# Side-chain replacements in a minibinder against a DUF1768 protein

A tryptophan on a loop, directly after an arginine, was the most distinctive residue of the site on the target, a DUF1768 domain-containing protein. The binder was a helical minibinder of 93 residues.

Target sequence: MYKVEPDAIVAFRGAYRFLSNFWPAEVEIDGVVYPTTEHAFQAQKTLSERWRRYIARQNSPGLAKKVGRDLELREDWEEVKLDVMMGTLAIKFGIHEDLGDKLLATGRRQLVEGNRWGDTFWGCVQRKGIWVGENHLGRTLMRIRSLLRNEREIGSK

Starting binder sequence: DEDKIKAILKRFEEKAIKAAQVLLKQGKTPMQISHVLEELIEVIPDELADVVENSDDGMSEEEVAKRAKELLELLHDIAQEILAEERKKFLAQ

Computed backbone of the complex, before any changes:
Amino acid sequence: MYKVEPDAIVAFRGAYRFLSNFWPAEVEIDGVVYPTTEHAFQAQKTLSERWRRYIARQNSPGLAKKVGRDLELREDWEEVKLDVMMGTLAIKFGIHEDLGDKLLATGRRQLVEGNRWGDTFWGCVQRKGIWVGENHLGRTLMRIRSLLRNEREIGSK
Amino acid sequence: DEDKIKAILKRFEEKAIKAAQVLLKQGKTPMQISHVLEELIEVIPDELADVVENSDDGMSEEEVAKRAKELLELLHDIAQEILAEERKKFLAQ
Repeated sequence: MYKVEPDAIVAFRGAYRFLSNFWPAEVEIDGVVYPTTEHAFQAQKTLSERWRRYIARQNSPGLAKKVGRDLELREDWEEVKLDVMMGTLAIKFGIHEDLGDKLLATGRRQLVEGNRWGDTFWGCVQRKGIWVGENHLGRTLMRIRSLLRNEREIGSK
Repeated sequence: DEDKIKAILKRFEEKAIKAAQVLLKQGKTPMQISHVLEELIEVIPDELADVVENSDDGMSEEEVAKRAKELLELLHDIAQEILAEERKKFLAQ
């Protein structure tokens, strides 16, 4: 069971869709520019520069995800995937000042990637009023929010 | 219930075609149009999940979630097919 606070943001839709990896936000990693963090995340599943550039050219994050699903995974993928998500999202919210501002505007509210398709690693699923999952995407976003808040306080001094 | 699923998909298709036509006329890129079509998808997933959950008594919660994920992925595929077809029509004018 994942404890969800009453004021949590549990759906990355509408005003909160910018929290989704599908949101348009260019990120550059190792010399390749990706249109969304979904493109970037899927590309990091392989060490092949050719496949990474192919994924970067996909016209939508959904197509990038489809290509990524069929990749032969790098041997260390399960060990690095959390760090990859953290690094990718840190670039998104650090480089795009407007998105960083929106992330900070969520205050201290809990961020939960609620979903109906069964992703209990990156998000949570609500079953009979109970949230199940590890919410690694939400946890990563909350950590980046905290780091960004601290960085801007230091930089303002 | 396949009839309810078909109705949901048809409503999405109609809205997506209209949006693609308007945005193509405005000179938007495929990526910009895809973003708008993805936003149209965001309001449908709960309806599809509800229909799948109610349509098969023999499925576990995990199997229902997997089927809902497959239908959501179908919506994304449909969006890209619509964009490609409407762009083809627009460029042929």

Every structure and every effect on binding described here came from computation, and none was measured. Each design was made from, and compared with, the best binder up to that point, called the parent sequence.

## Glu73 to Gln and Asp77 to Lys

Both replacements removed acids from binder helix 3. Their original contacts were unknown, because the starting binder could not be placed reliably on the target. With these changes, the binder was predicted to be a looser partner, and they were dropped. Its placement stayed uncertain, so no contacts explained the result.

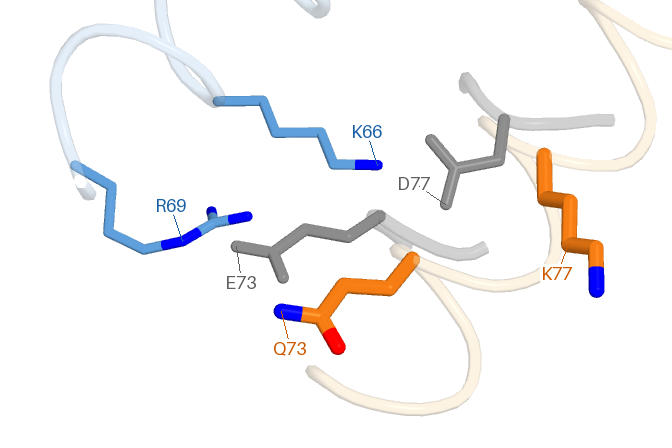
Glu73 to Gln and Asp77 to Lys are shown near target Lys66 and Arg69, with old side chains gray, new ones orange and target residues blue. Throughout, dashed lines are the polar contacts of just the one model drawn; the text counts only contacts that most of the models share.

## Glu39 to Trp and Gln80 to Asn

This design put a large ring on helix 2 and shortened an amide on helix 3, where neither original residue had known partners. It was classed as lowering predicted affinity and was set aside. No dependable binding mode emerged to suggest why.

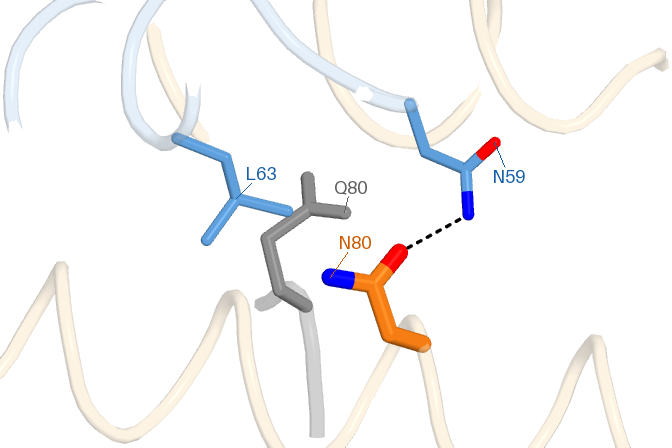
Gln80 to Asn is shown near target Asn59 and Leu63, with the old binder laid onto the new pose.

## Glu42 to Gln and Asp46 to Gly

Two helix 2 acids, also without assigned contacts, became neutral. The replacements were expected to lower affinity and were not kept. The complex remained ill defined, although lost charge or glycine's tendency to loosen helices could have contributed.

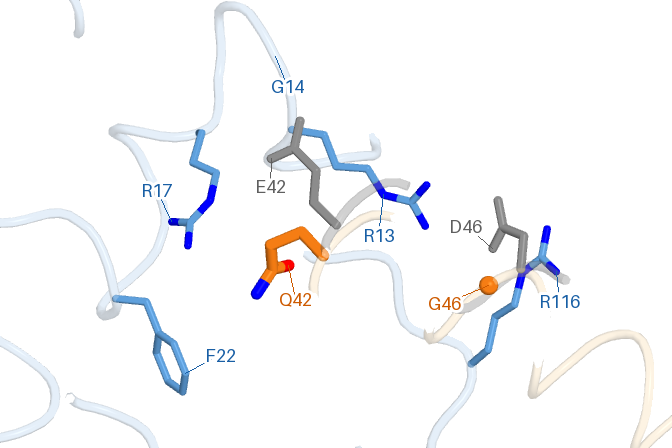
Glu42 to Gln and Asp46 to Gly are shown with target Arg13, Arg17, Phe22 and Arg116.

## Asp50 to Trp and Glu61 to Trp

Tryptophan replaced one acid on helix 2 and another on helix 3, neither with established partners. Modelled engagement of the target waned, and the starting binder remained the parent sequence. The pose was again too uncertain to interpret.

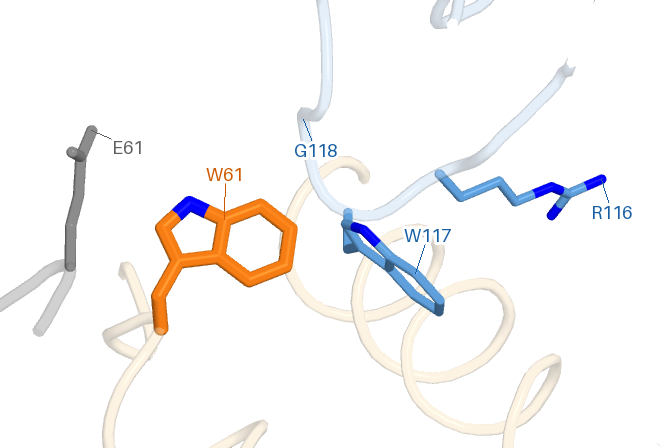
Glu61 to Trp is shown near target Arg116, Trp117 and Gly118, with the old binder laid onto the new pose.

## Pro45 to Glu and Glu61 to Asp

This design removed a proline from helix 2 and shortened an acid on helix 3, both with unknown contacts. Following these replacements, the complex was predicted to be far more stable, and the design became the parent sequence.

The binder now had a defined position. Its Glu45 formed a salt bridge with target Arg13 and rested against target Trp117, while its Asp61 lay against target Arg127. Proline cannot donate a helical backbone hydrogen bond, so removing it may have steadied helix 2, although neither replacement was tested alone.

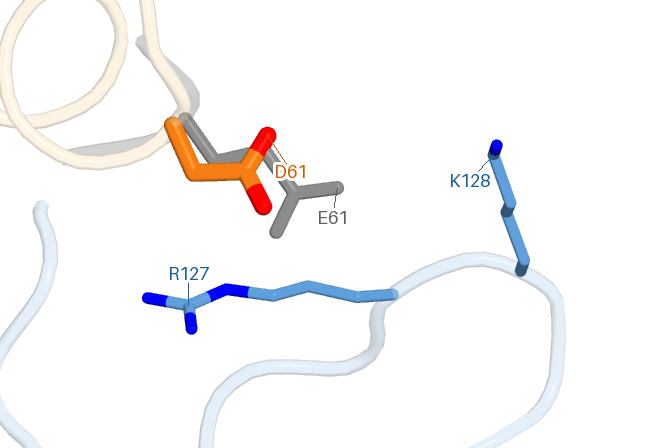
Glu61 to Asp is shown beside target Arg127 and Lys128.

## Met31 to His and Glu42 to Gln

On binder helix 2, Met31 had touched target Pro35 and Asn59, and Glu42 had formed a salt bridge with target Arg17. Put simply, this variant was predicted to bind worse, and it was dropped.

His31 hydrogen-bonded to the backbone of target Asn59 but left Pro35. Gln42 hydrogen-bonded to target Arg13 and still touched Arg17. The new bonds probably did not repay the loss of a charge pair and a nonpolar contact.

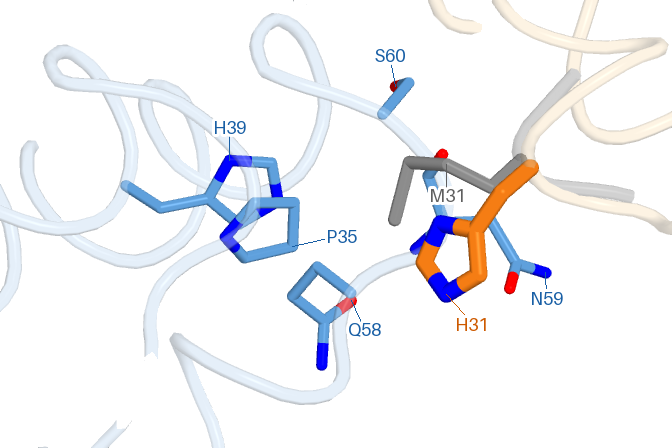
Met31 to His is shown with target Pro35, His39, Asn59 and Ser60.

## Glu53 to Gln and Ala65 to Leu

Glu53 on helix 2 had paired with target Arg116, while Ala65 on helix 3 had only grazed target Trp117 and Gly118. With both replaced, the binder was modelled as about an equally tight partner, so the parent sequence stayed.

Gln53 held target Arg116 through a hydrogen bond, Leu65 reached target Gly118, and binder Met31 gained contact with target Ser60. The added packing may have offset the missing salt bridge, or both changes may have mattered little.

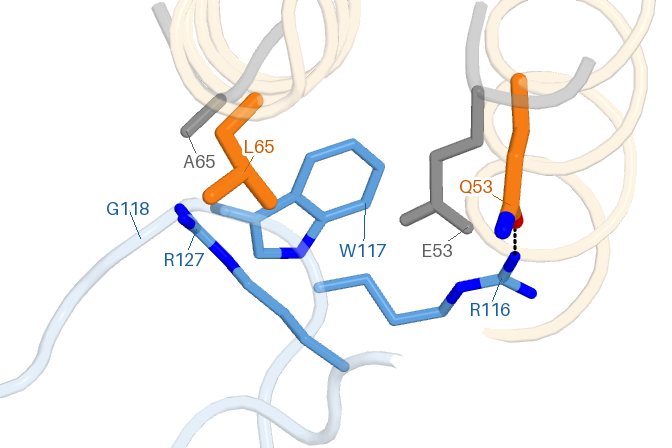
Ala65 to Leu and Glu53 to Gln are shown with target Arg116, Trp117, Gly118 and Arg127.

## Met31 to Tyr and Glu39 to His

Binder Met31 had lain against target Pro35 and Asn59, and binder Glu39 had made a salt bridge with target Arg17. The variant was classed as strongly affinity-lowering in the prediction and was discarded.

Tyr31 touched target Pro35 and hydrogen-bonded to its backbone, but lost Asn59. His39 kept contact with target Arg17 through a hydrogen bond. A rigid ring at position 31, weaker attraction to the arginine, or both could have been responsible.

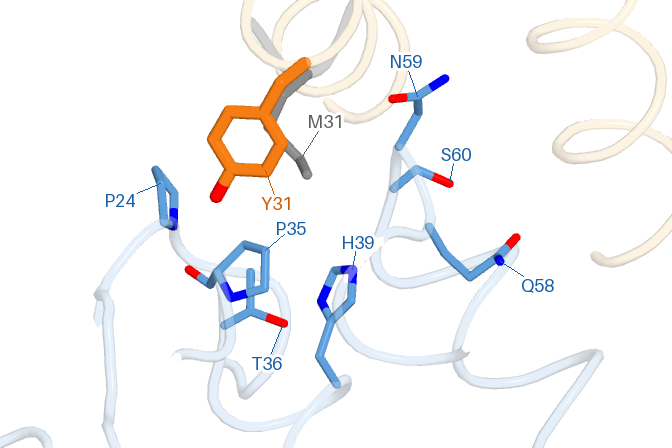
Met31 to Tyr is shown among target Pro24, Pro35, His39 and Asn59.

## Met31 to Arg and His35 to Gln

Binder Met31 had contacted target Pro35 and Asn59, and His35, one helical turn along, had touched target Pro24 and Pro61. Replacing them was expected to lower affinity, and the parent sequence was retained.

Arg31 kept only target Pro35, and Gln35 only target Pro24. Packing thus thinned, and an extra positive charge may have been unwelcome at an arginine-rich site.

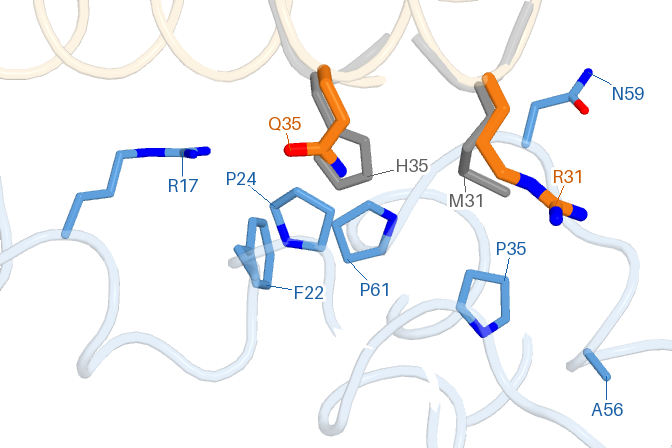
His35 to Gln and Met31 to Arg are shown with target Pro24, Pro35, Asn59 and Pro61.

## Met31 to Trp and Asp77 to Ser

This design enlarged binder Met31, beside target Pro35 and Asn59, and replaced binder Asp77, the salt-bridge partner of target Lys66. Computed engagement waned sharply, and neither replacement was kept.

Trp31 spread across target Pro35, Thr36, His39 and Pro61, whereas Ser77 scarcely reached Lys66. Binder Ser34 lost target Ser60, and binder His35 traded target Pro61 for Trp23 and a hydrogen bond to Arg17. The large ring may have displaced its neighbours, and the lost charge pair probably added to the cost.

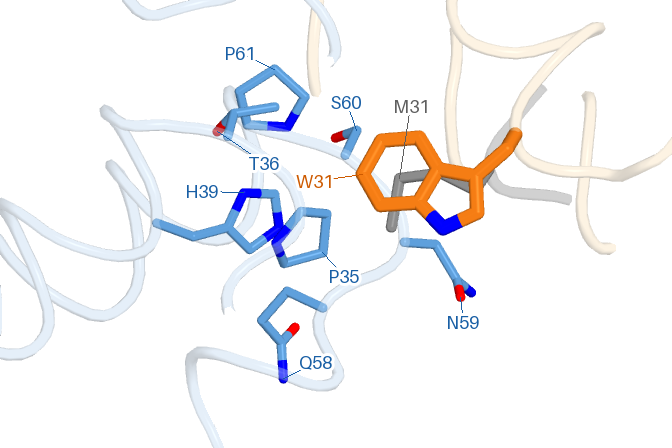
Met31 to Trp is shown against target Pro35, Thr36, His39 and Pro61.

## His35 to Asn, Glu38 to Asn and Gln80 to Asn

On binder helix 2, His35 had touched target Pro24 and Pro61, and Glu38 had touched target Phe22. On helix 3, Gln80 had met target Leu63. Following the three replacements, the modelled complex was more stable, and this design became the parent sequence.

The asparagines kept the contacts with target Pro24, Phe22 and Leu63. Asn35 added a hydrogen bond to target Arg17, and Asn80 added one to target Ser60. Binder Met31 and Glu42 also gained contact with target Pro61 and Arg13, respectively. Shorter polar side chains may have allowed a closer fit. Asn80 had earlier appeared in an unsuccessful design, however, and no single asparagine could be credited.

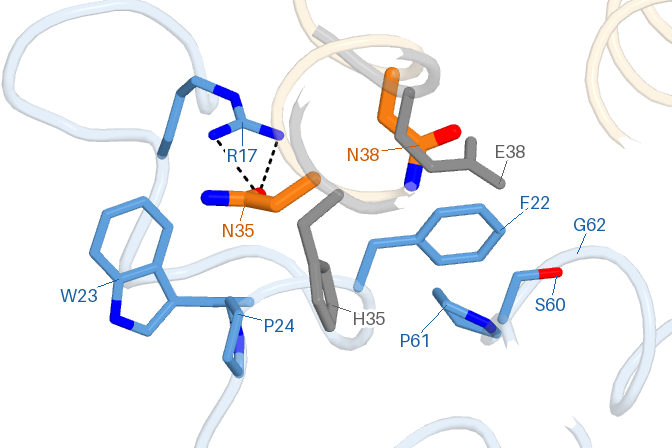
His35 to Asn and Glu38 to Asn are shown with target Arg17, Phe22, Pro24 and Pro61.

## Glu42 to Lys and Glu53 to Asp

Binder Glu42 had touched target Arg13 and paired with Arg17, while binder Glu53 had paired with target Arg116. In short, the variant was predicted to bind far worse, and it was rejected.

The binder could no longer be placed reliably. Repulsion between Lys42 and the target arginines was a plausible cause, though the shorter reach of Asp53 could also have mattered.

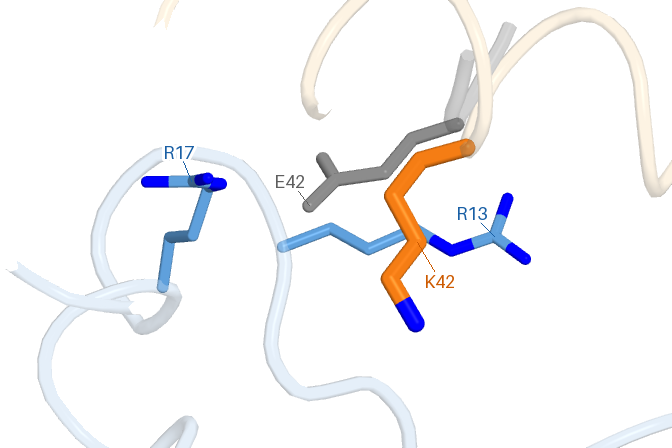
Glu42 to Lys is shown near target Arg13 and Arg17.

## Met31 to Ile and Glu42 to Asp

In the parent sequence, Met31 now touched target Pro24, Pro35, His39, Ser60 and Pro61, and Glu42 lay against target Arg13 and Arg17. The replacements were expected to raise affinity, and both entered the parent sequence.

Ile31 nestled against target Pro24, Pro35 and Asn59. Asp42 kept the salt bridge to target Arg17 and added a backbone hydrogen bond with Arg13, while binder Asn38 eased away from target Phe22. A compact nonpolar residue and a shorter acid seemed to suit these patches, though their contributions were not separated.

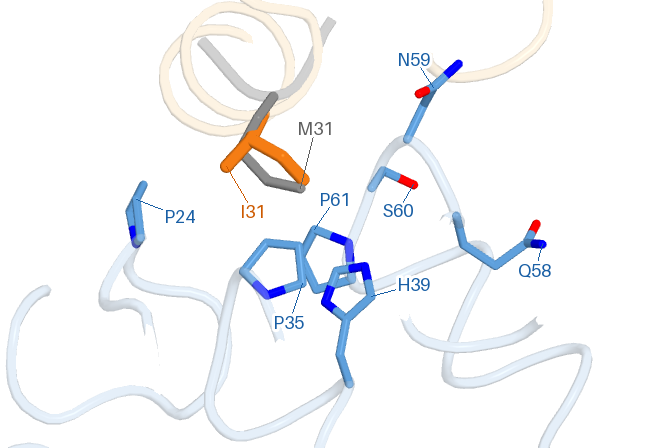
Met31 to Ile is shown among target Pro24, Pro35, Asn59 and Pro61.

## Asn38 to Trp and Glu45 to Phe

Binder Asn38 had only brushed target Arg17, Phe22 and Pro61. Binder Glu45 had paired with target Arg13 and touched Trp117. Predicted engagement persisted about unchanged, and the parent sequence stayed.

Trp38 covered target Arg17, Ser20, Phe22 and Trp23, and Phe45 met target Arg116 and Trp117. Binder Asp42 exchanged its backbone hydrogen bond with target Arg13 for a salt bridge, and binder Asn35 lost its hydrogen bond to target Arg17. Aromatic packing and the substitute charge pair may have balanced the polar losses.

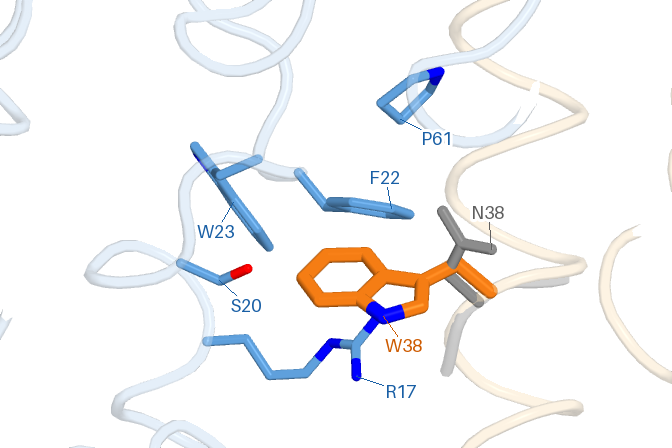
Asn38 to Trp is shown with target Arg17, Ser20, Phe22 and Trp23.

## Pro30 to Tyr and Ser34 to His

On binder helix 2, Pro30 had rested against target Asn59, and Ser34 against target Ser60. Following these replacements, the complex was computed to be far less stable, and they were dropped.

Both rings kept those partners, and His34 also reached target Pro61. However, binder Ile31 lost target Asn59, and target Arg17 lost both its hydrogen bond with binder Asn35 and its salt bridge with binder Glu39. The added bulk probably shifted the helix out of position.

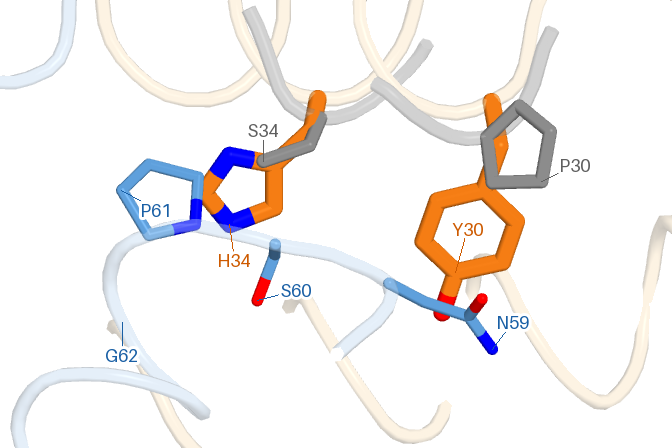
Ser34 to His and Pro30 to Tyr are shown beside target Asn59, Ser60, Pro61 and Gly62.

## Ser34 to Gly and Asp50 to Tyr

Binder Ser34 had touched target Ser60, and binder Asp50 had formed a salt bridge with target Arg116. The upshot was that this variant was predicted to bind far worse, and it was not kept.

Neither new residue held a consistent contact with the target. The two lost interactions, perhaps with a helix loosened by glycine, were the likely cause.

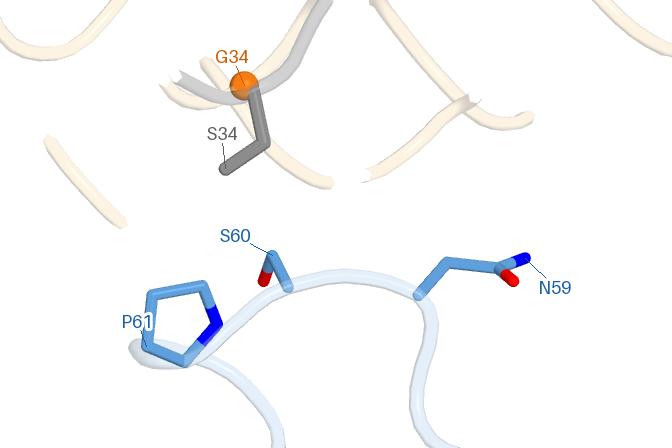
Ser34 to Gly is shown beside target Asn59, Ser60 and Pro61.

## The resulting binder and the target's preferences

The best design carried Met31 to Ile, His35 to Asn, Glu38 to Asn, Glu42 to Asp, Pro45 to Glu, Glu61 to Asp and Gln80 to Asn. It was predicted to bind far better than the starting binder, through a confidently modelled interface.

Final binder sequence: DEDKIKAILKRFEEKAIKAAQVLLKQGKTPIQISNVLNELIDVIEDELADVVENSDDGMSDEEVAKRAKELLELLHDIANEILAEERKKFLAQ

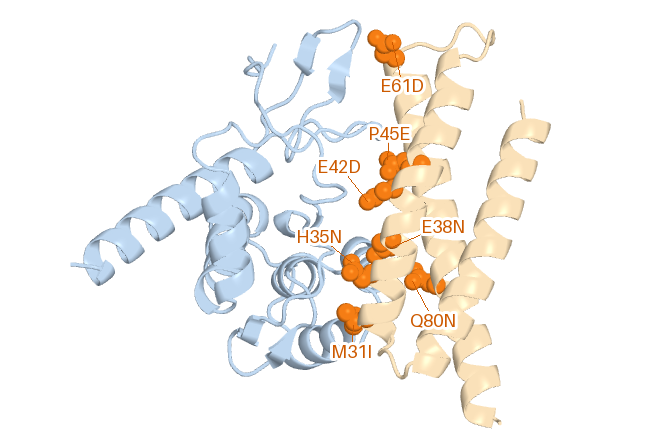
The whole final complex is shown with the target pale blue, the binder pale orange and the side chains that differ from the start as orange spheres.

Because replacements always came in groups, preferences at single positions remained inferences. The predictions chiefly favored an acidic stripe along binder helix 2 facing the target's arginines. Binder Glu39 and Asp42 paired with target Arg17, Glu45 and Asp46 with target Arg13, and Asp46, Asp50 and Glu53 with target Arg116. Position 45 tolerated phenylalanine alongside Trp38, and position 53 tolerated glutamine alongside Leu65, but neither pair brought a predicted gain.

Against the target's proline-rich patch, the predictions favored compact binder residues: Pro30, a nonpolar Ile31, a small Ser34 and a hydrogen-bonding Asn35. Helix 3 supplied the rest of the interface. Its Glu73 and Asp77 paired with target Arg69 and Lys66, its Lys69 and Leu72 lay against target Trp117, and its Asp61, His76 and Asn80 met target Arg127, Phe22 and Ser60, respectively.

The predictions disfavored designs with aromatic or basic residues at binder position 31, rings at 30 and 34, glycine at 34, or loss of the acid at 39, 42, 46, 50, 73 or 77. Overall, they favored a helix free of proline at 45, with short side chains at the snug end and acids within reach of the target's basic residues.